Reading binder mutations at a site on CoaBC

A binder at this site faces a mixed surface, where hydrophobic side chains lie among amides and charged groups, and any polar group it covers must trade water for a new partner. The target is the coenzyme A biosynthesis bifunctional protein CoaBC from Pseudomonadota, and the sequence used may represent a single domain. All structures and changes in binding described here come from computation, not experiment.

Target sequence: MQRRILLGTTGNIGAKDTIQLVELLALTYDVQVVASTPSLAFFDLATARRMTDVHTDDDDWYTWRQRGDQILHITLRNWADLFVIAPLTANTLGKLVSGICDNLLTTTYRAWQVKSKPLLVAPSMNKYMWEHPLTEKQLELLKSWDVGVIPPREKWLAGGDFGPAAMATPEQIVESVESTLSIHKAP

Starting binder: MELTDEQLDDILLAYSDFLSFDDGNPSTEEIVDYLAGNHVNELYPGFTNEEIVEQVREFVERLLAGER

The predicted pose of the binder on its target:
């Protein structure tokens, strides 16, 4: 049976890699996407939807009660073998650690079985957010719940200044998914 | 005079604070208006702010057209 990956994408420029991530993951896995509304500023939703199911708040979350008997965040939670959130913005990191679940992505996370199914996050944020003391503490809290953190790239900007913590490359994210699933193959 | 896609990526990430805040789906114009107010040319002194902002607009438009 092909393993099932839920790809979550949140709102910064790292979301531009969503289509490439789906392409690479779909070579090996069944993929569905849950995209936060802000992430839609950075990739073509129609192109992504030709490749796989992409769930959005406007199309899928705010209208789910019309179906009567299916709770989408529970359906996605039960379907997926691994949940990877890439990019994970500073704002969404704050929601995850505080338990705010105000959209499809964060509600699916809040229902996720973090101790029995792997959850990976790929942080992406500017240098000031990355260096803020909350970021380290919040990531440590996620790690204490066995959430895997895929390290961001540190970049130098033009002019020699230390740049932001950029999301790991699509290849690095796929490698982390593969590594994580090889460890969790026992069931 | 043109920025690379990597430089444009870096600019958007460095100045992405508004995208971390809200549930909105910002338009390309909202993104570029935010950058125009932040003197992004300080990172790239060979460019005016207007040159950077216009190149960011074109980059985001390519992303939304499904180009990589």
């Amino acid at each position: 049976m092909q393993r099932r990956i839920l790809l979550g994408t949140t709102g910064n420029i790292g979301a531009k890699d969503t289509i490439q991530l789906v392409e690479l993951l779909a070579l090996t896995y069944d993929v569905q996407v849950v995209a936060s509304t802000p992430s839609l500023a950075f990739f073509d939703l129609a192109t992504a939807r030709r490749m796989t199911d992409v769930h959005t708040d406007d199309d899928d979350w705010y209208t789910w009660r019309q179906r009567g008997d299916q709770i989408l965040h529970i359906t996605l939670r039960n379907w997926a073998d691994l949940f990877v959130i890439a990019p994970l913005t500073a704002n969404t990191l704050g929601k995850l650690v505080s338990g705010i679940c105000d959209n499809l992505l964060t509600t699916t996370y809040r229902a996720w079985q973090v101790k029995s199914k792997p959850l990976l996050v790929a942080p992406s944020m500017n240098k000031y957010m990355w260096e803020h003391p909350l970021t380290e503490k919040q990531l440590e809290l996620l790690k204490s719940w066995d959430v895997g953190v895929i390290p961001p790239r540190e970049k130098w900007l033009a002019g020699g200044d230390f740049g932001p913590a950029a999301m790991a490359t699509p290849e690095q994210i796929v490698e982390s998914v593969e590594s994580t699933l090889s460890i969790h193959k026992a069931p | 005079m043109e920025l690379t896609d990597e430089q444009l990526d870096d600019i958007l990430l460095a100045y992405s604070d508004f995208l971390s805040f809200d549930d909105g789906n910002p338009s390309t114009e909202e993104i570029v208006d935010y950058l125009a107010g932040n003197h992004v040319n300080e990172l790239y002194p060979g460019f005016t702010n207007e040159e950077i902002v216009e190149q960011v607009r074109e980059f985001v438009e390519r992303l939304l057209a499904g180009e990589r």

Each trial mutates the incumbent, the best binder so far, which is initially the starting sequence.

Problem: Binder Leu64, in helix 3, rests against target Ala41. What does p.Leu64Lys do?

Solution: The mutation is predicted to be harmless, but it brings no gain and is not kept. Lys64 still meets target Ala41, probably because the hydrocarbon part of lysine can stand in for leucine.

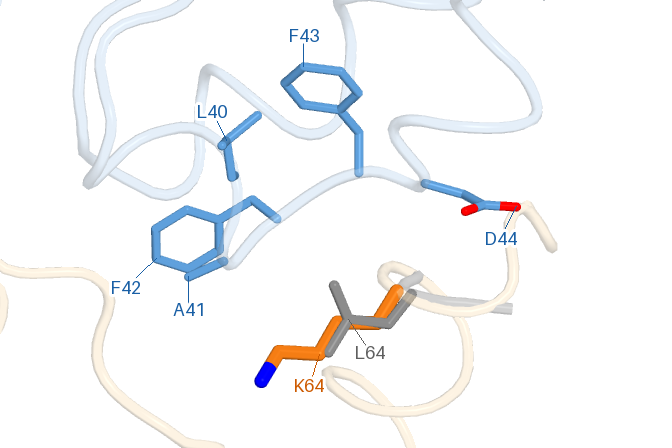
The p.Leu64Lys site, with the old side chain in gray, the new one in orange and target residues Leu40 to Asp44 in blue. These views use one predicted model apiece and draw its polar contacts as dashes; the text follows the consensus of the predictions, so the two can differ.

Problem: Binder Leu13, in helix 1, sits among target Ile13, Met125, Pro164 and Ala166. How does p.Leu13Tyr fare?

Solution: Predicted affinity decreases sharply, and the incumbent stays. The variant cannot be placed reliably on the target, so its contacts are unknown. A plausible inference is that this nonpolar pocket fits leucine but not a larger ring with a hydroxyl.

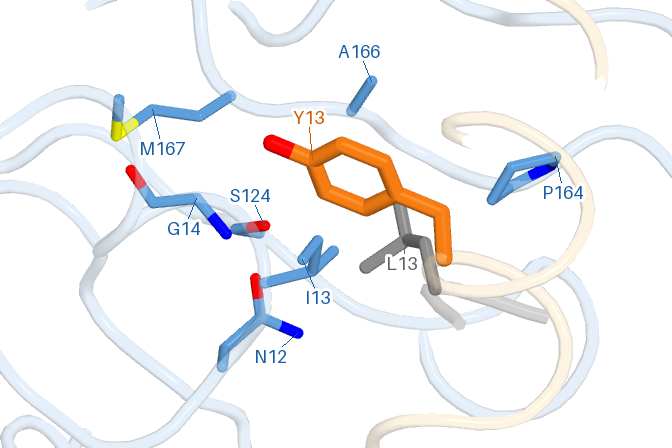
The p.Leu13Tyr site with target Asn12, Ile13, Pro164 and Ala166.

Problem: Binder Leu12, also in helix 1, leans on target Ile13. What follows from p.Leu12Lys?

Solution: The variant is a much poorer predicted binder and is dropped. No dependable bound arrangement emerges. Lysine probably spoils a hydrophobic contact by bringing a charge to a side chain that cannot compensate for it.

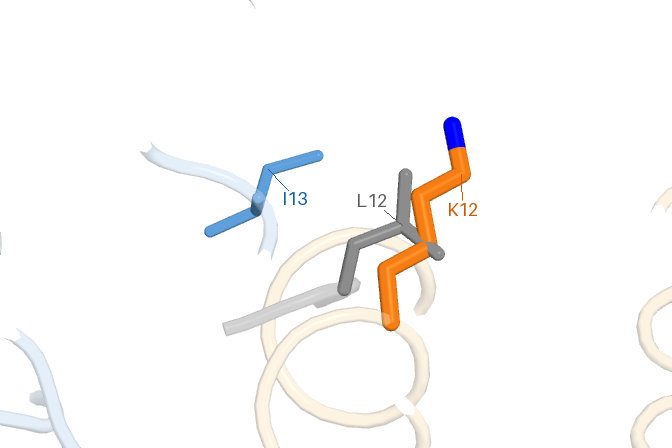
The p.Leu12Lys site beside target Ile13.

Problem: Binder Gly66, in the loop after helix 3, only grazes target Asp44 and Thr47. What is the effect of p.Gly66Tyr?

Solution: Predicted affinity is about the same, so glycine remains. Tyr66 lies against target Ile19 and Thr47 and hydrogen bonds to target Glu23, while binder Leu43 loses touch with target Leu157. The gains and the loss may offset each other.

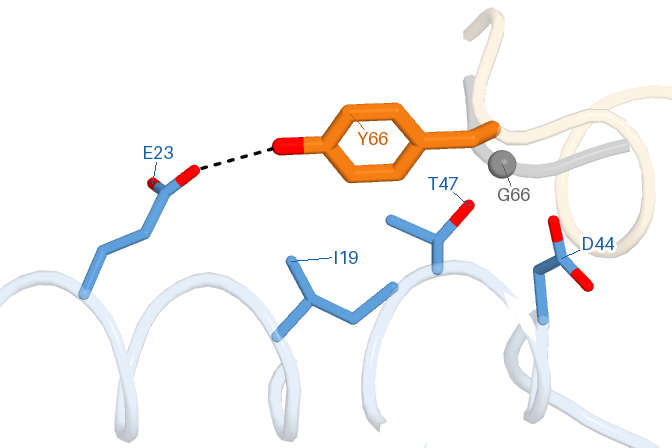
The p.Gly66Tyr site with target Ile19, Glu23, Asp44 and Thr47.

Problem: Binder Leu13 contacts target Ile13, Met125, Pro164 and Ala166. What happens with p.Leu13Ser?

Solution: This mutation is predicted to be very harmful and is not retained. The modelled complex is too uncertain to interpret, but small, polar serine presumably leaves bare the hydrophobic surface that leucine covers.

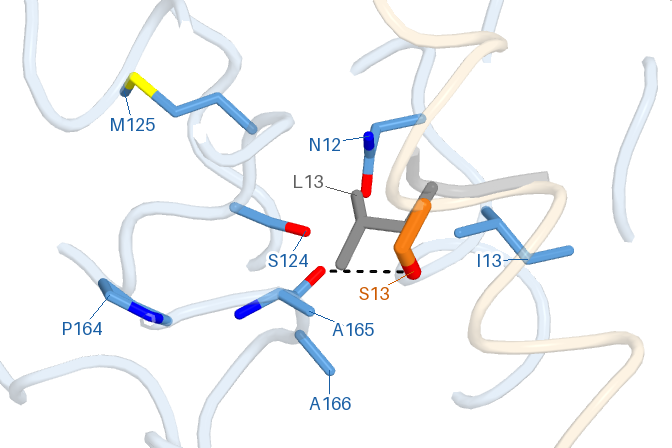
The p.Leu13Ser site with target Ile13, Met125, Pro164 and Ala166.

Problem: Binder Glu6, in helix 1, forms a salt bridge with target Lys155. How does p.Glu6Arg compare with the incumbent?

Solution: It is a poorer predicted binder, and Glu6 stays. Its position on the target is unresolved. Reversing the charge likely replaces attraction to the lysine with repulsion.

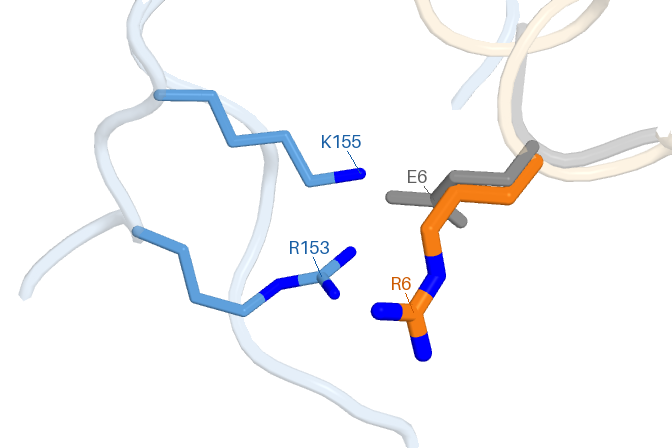
The p.Glu6Arg site with target Arg153 and Lys155.

Problem: Binder Asp17, in helix 1, hydrogen bonds to target Asn126 and touches target Met129, while binder Leu64 meets target Ala41. What does p.Asp17Ser/p.Leu64Tyr do?

Solution: Predicted affinity decreases greatly, and both mutations are discarded. There is no trustworthy model of the new contacts. Serine may be too short to preserve the hydrogen bond, but this trial cannot apportion the loss between the mutations.

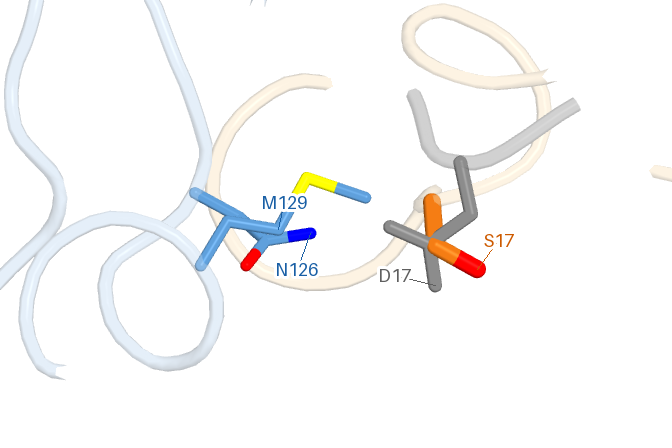
The p.Asp17Ser site with target Asn126 and Met129.

Problem: Binder Ser16, in helix 1, lightly brushes target Asn12 and Asn126, and binder Leu43, in a loop, rests on target Leu157. What comes of p.Ser16Asn/p.Leu43Ile?

Solution: The pair is predicted to be harmful, leaving the incumbent in place. With no clear bound structure, contacts cannot explain the result. Either the larger amide or the altered branching of isoleucine could be responsible.

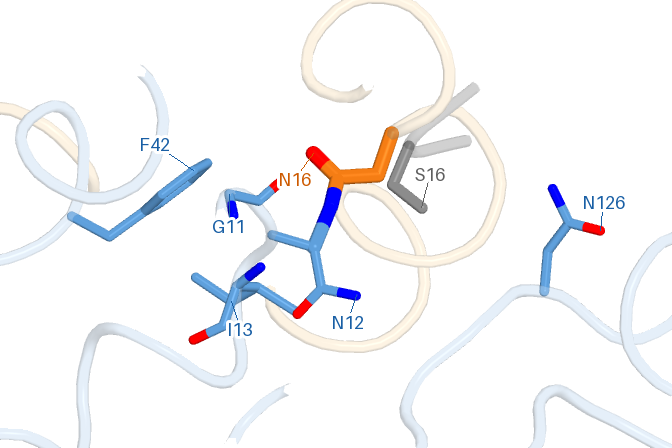
The p.Ser16Asn site with target Asn12, Ile13, Phe42 and Asn126.

Problem: Binder Leu13 lies between target Ile13, Met125, Pro164 and Ala166. What is expected of p.Leu13Lys?

Solution: The result is a far poorer predicted binder, so leucine is retained. No placement is convincing. Lysine offers a long hydrocarbon stem, but burying its charged tip among nonpolar groups is probably costly.

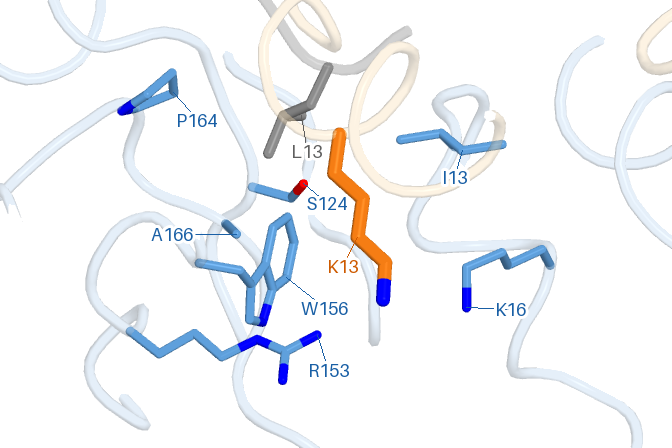
The p.Leu13Lys site with target Ile13, Lys16, Trp156, Pro164 and Ala166.

Problem: Binder Val60, in helix 3, makes only marginal contact with target Ala41. How does p.Val60Leu fare?

Solution: Predicted affinity increases, and this variant becomes the incumbent. Leu60 settles against target Phe42. Leucine extends farther from the backbone than valine, which likely lets it cover an aromatic surface that was out of reach.

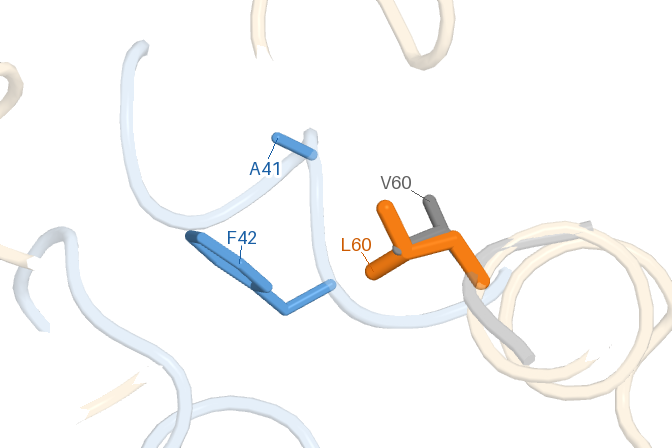
The p.Val60Leu site with target Ala41 and Phe42.

Problem: Binder Ala14, in helix 1, skims target Asn126, and binder Leu64 sits against target Ala41. What is the effect of p.Ala14Ile/p.Leu64Tyr?

Solution: The combination is predicted to be harmful and is set aside. Ile14 makes a backbone hydrogen bond with target Asn126 and contacts target Phe162, Gly163 and Pro164, whereas Tyr64 only brushes target Leu40, Ala41, Phe43 and Asp44. Other contacts appear elsewhere, but binder Asp9 leaves target Ile13, and binder Arg68 loses a salt bridge to target Glu23. Added contacts evidently need not mean a better fit. Tyr64 occurs in two unfavorable pairs, which is suggestive, but neither isolates it.

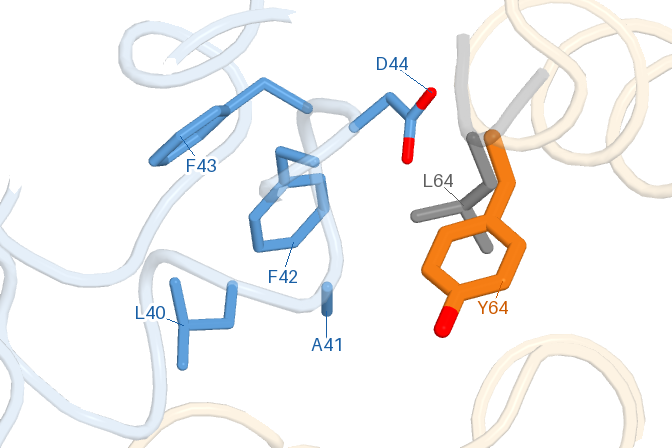
The p.Leu64Tyr site with target residues Leu40 to Asp44.

Problem: In the incumbent, binder loop residue Asn25 touches target Thr37. What does p.Asn25Ala do?

Solution: The mutation is predicted to be helpful and is carried forward with Leu60. Ala25 contacts target Thr37, Leu40 and Ala41. A methyl group probably suits this largely nonpolar patch better than an amide that must shed water to approach it.

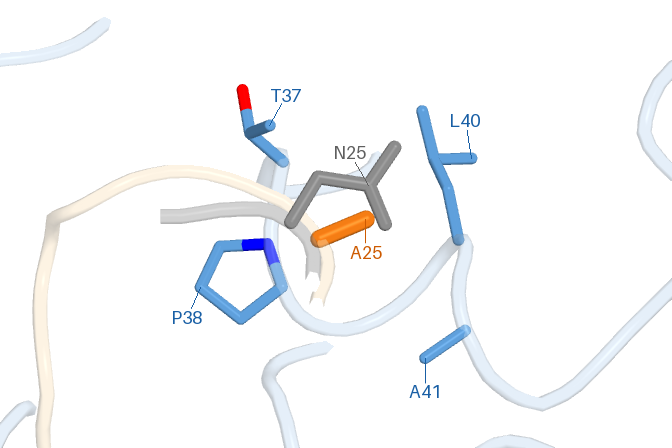
The p.Asn25Ala site with target Thr37, Pro38, Leu40 and Ala41.

Problem: Arg68, at the binder's C terminus, has no consistent target partner in this incumbent. What follows from p.Arg68Lys?

Solution: Predicted affinity is essentially unchanged, and arginine stays. Lys68 finds no lasting partner either. The exchange preserves the charge at what is probably a mobile chain end.

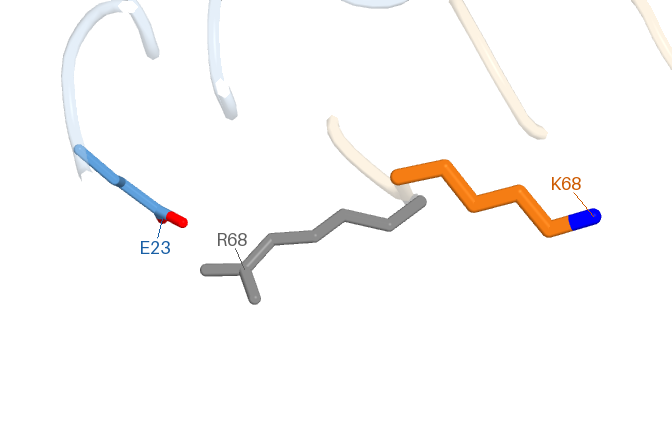
The p.Arg68Lys site with target Glu23.

Problem: Binder Ser16 now has no persistent target contact, and binder Phe59, in helix 3, lies against target Lys16. How does p.Ser16Asp/p.Phe59Tyr compare?

Solution: It is a better predicted binder, and both mutations join the incumbent. Asp16 hydrogen bonds to target Asn12 and Asn126, and binder Asp17 regains the bond to target Asn126 seen in the starting design. Tyr59 only grazes target Ile13 and Lys16. A carboxylate accepting hydrogen bonds from both asparagines is an attractive explanation, although neither mutation is tested alone.

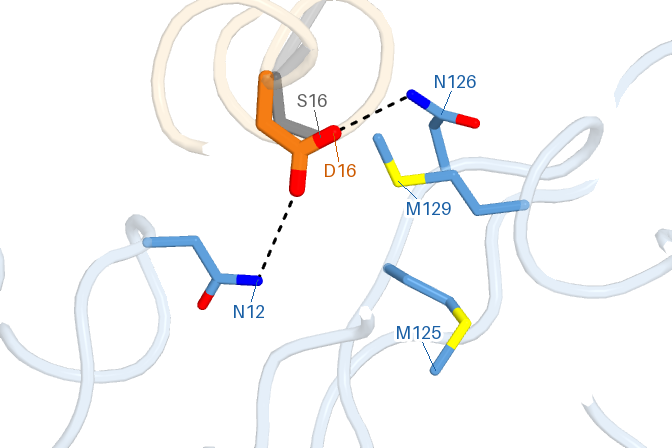
The p.Ser16Asp site with target Asn12, Met125, Asn126 and Met129.

Problem: Binder Leu12 contacts target Ile13, and binder loop residue Pro26 contacts target Ala41. What happens with p.Leu12Met/p.Pro26Val?

Solution: The pair is predicted to be harmless but does not displace the incumbent. Met12 keeps the contact with target Ile13, Val26 just reaches target Pro38 and Ala41, and binder Ala25 parts from target Thr37. Methionine, unlike lysine, likely preserves the nonpolar character that binder position 12 needs.

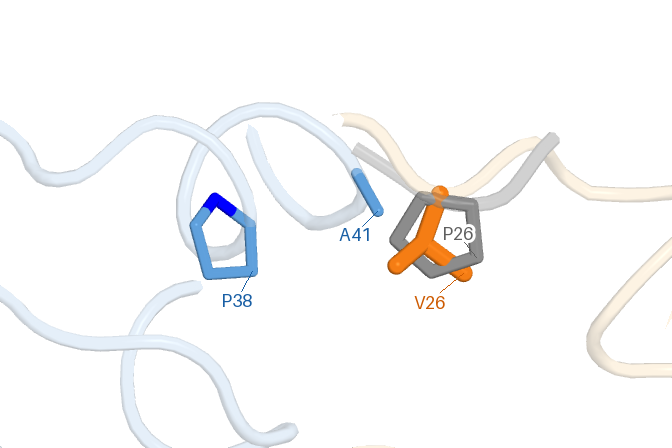
The p.Pro26Val site with target Pro38 and Ala41.

Problem: In the current incumbent, binder Leu13 touches target Asn12, Ile13, Met125, Pro164 and Ala166. What does p.Leu13Lys do in this setting?

Solution: Predicted affinity decreases steeply, and the mutation is rejected. Lys13 lies against target Ile13, Met125, Asn126 and Pro164. Binder Asp16 shifts its hydrogen bond with target Asn126 to that residue's backbone and meets target Met129, while binder Asp10 loses its packing against target Lys155. The likely cause is again a charge in a hydrophobic pocket, which may also disturb the polar contacts nearby.

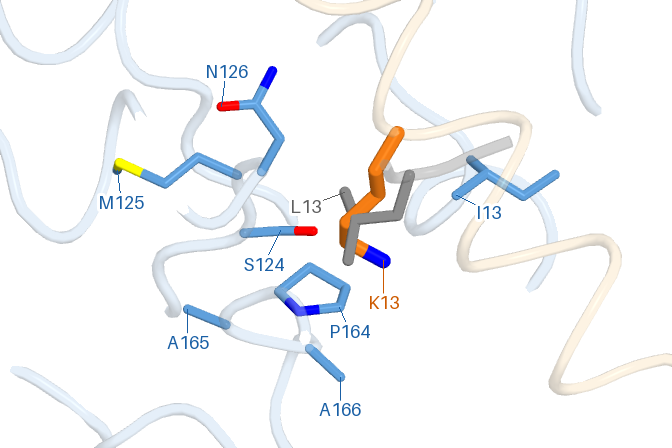
The p.Leu13Lys site with target Ile13, Met125, Asn126, Pro164 and Ala166.

The best design of the series carries p.Ser16Asp/p.Asn25Ala/p.Phe59Tyr/p.Val60Leu and is a far better predicted binder than the start.

Its sequence: MELTDEQLDDILLAYDDFLSFDDGAPSTEEIVDYLAGNHVNELYPGFTNEEIVEQVREYLERLLAGER

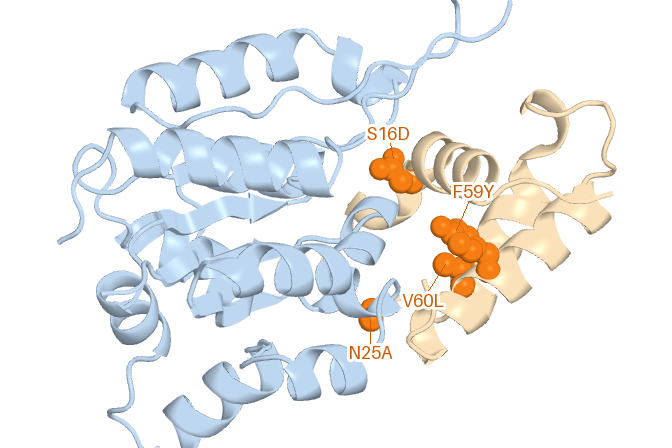
The whole final complex, with the target in pale blue, the binder in pale orange and the side chains that differ from the start as orange spheres.

Against this target, the predictions favor a hydrophobic anchor on binder helix 1. Leu13 occupies the pocket formed by target Ile13, Met125, Pro164 and Ala166, where tyrosine, serine and lysine all fare badly. Binder position 12 calls for a nonpolar side chain such as leucine or methionine. Acidic residues surround the anchor in the model: binder Glu6 and Asp10 pair with target Lys155, binder Asp9 pairs with target Lys16, and binder Asp16 and Asp17 hydrogen bond to target Asn126. The support for Asp16 and Asp17 comes from paired mutations and is less direct.

Along target Thr37 to Phe42, the predictions favor nonpolar side chains of suitable length, with a small alanine at binder position 25 and a longer leucine at 60. The substitutions tried at binder positions 64, 66 and 68 bring no predicted gain. The changes to avoid are a positive charge at binder position 6, 12 or 13, and a much larger or smaller side chain in place of Leu13.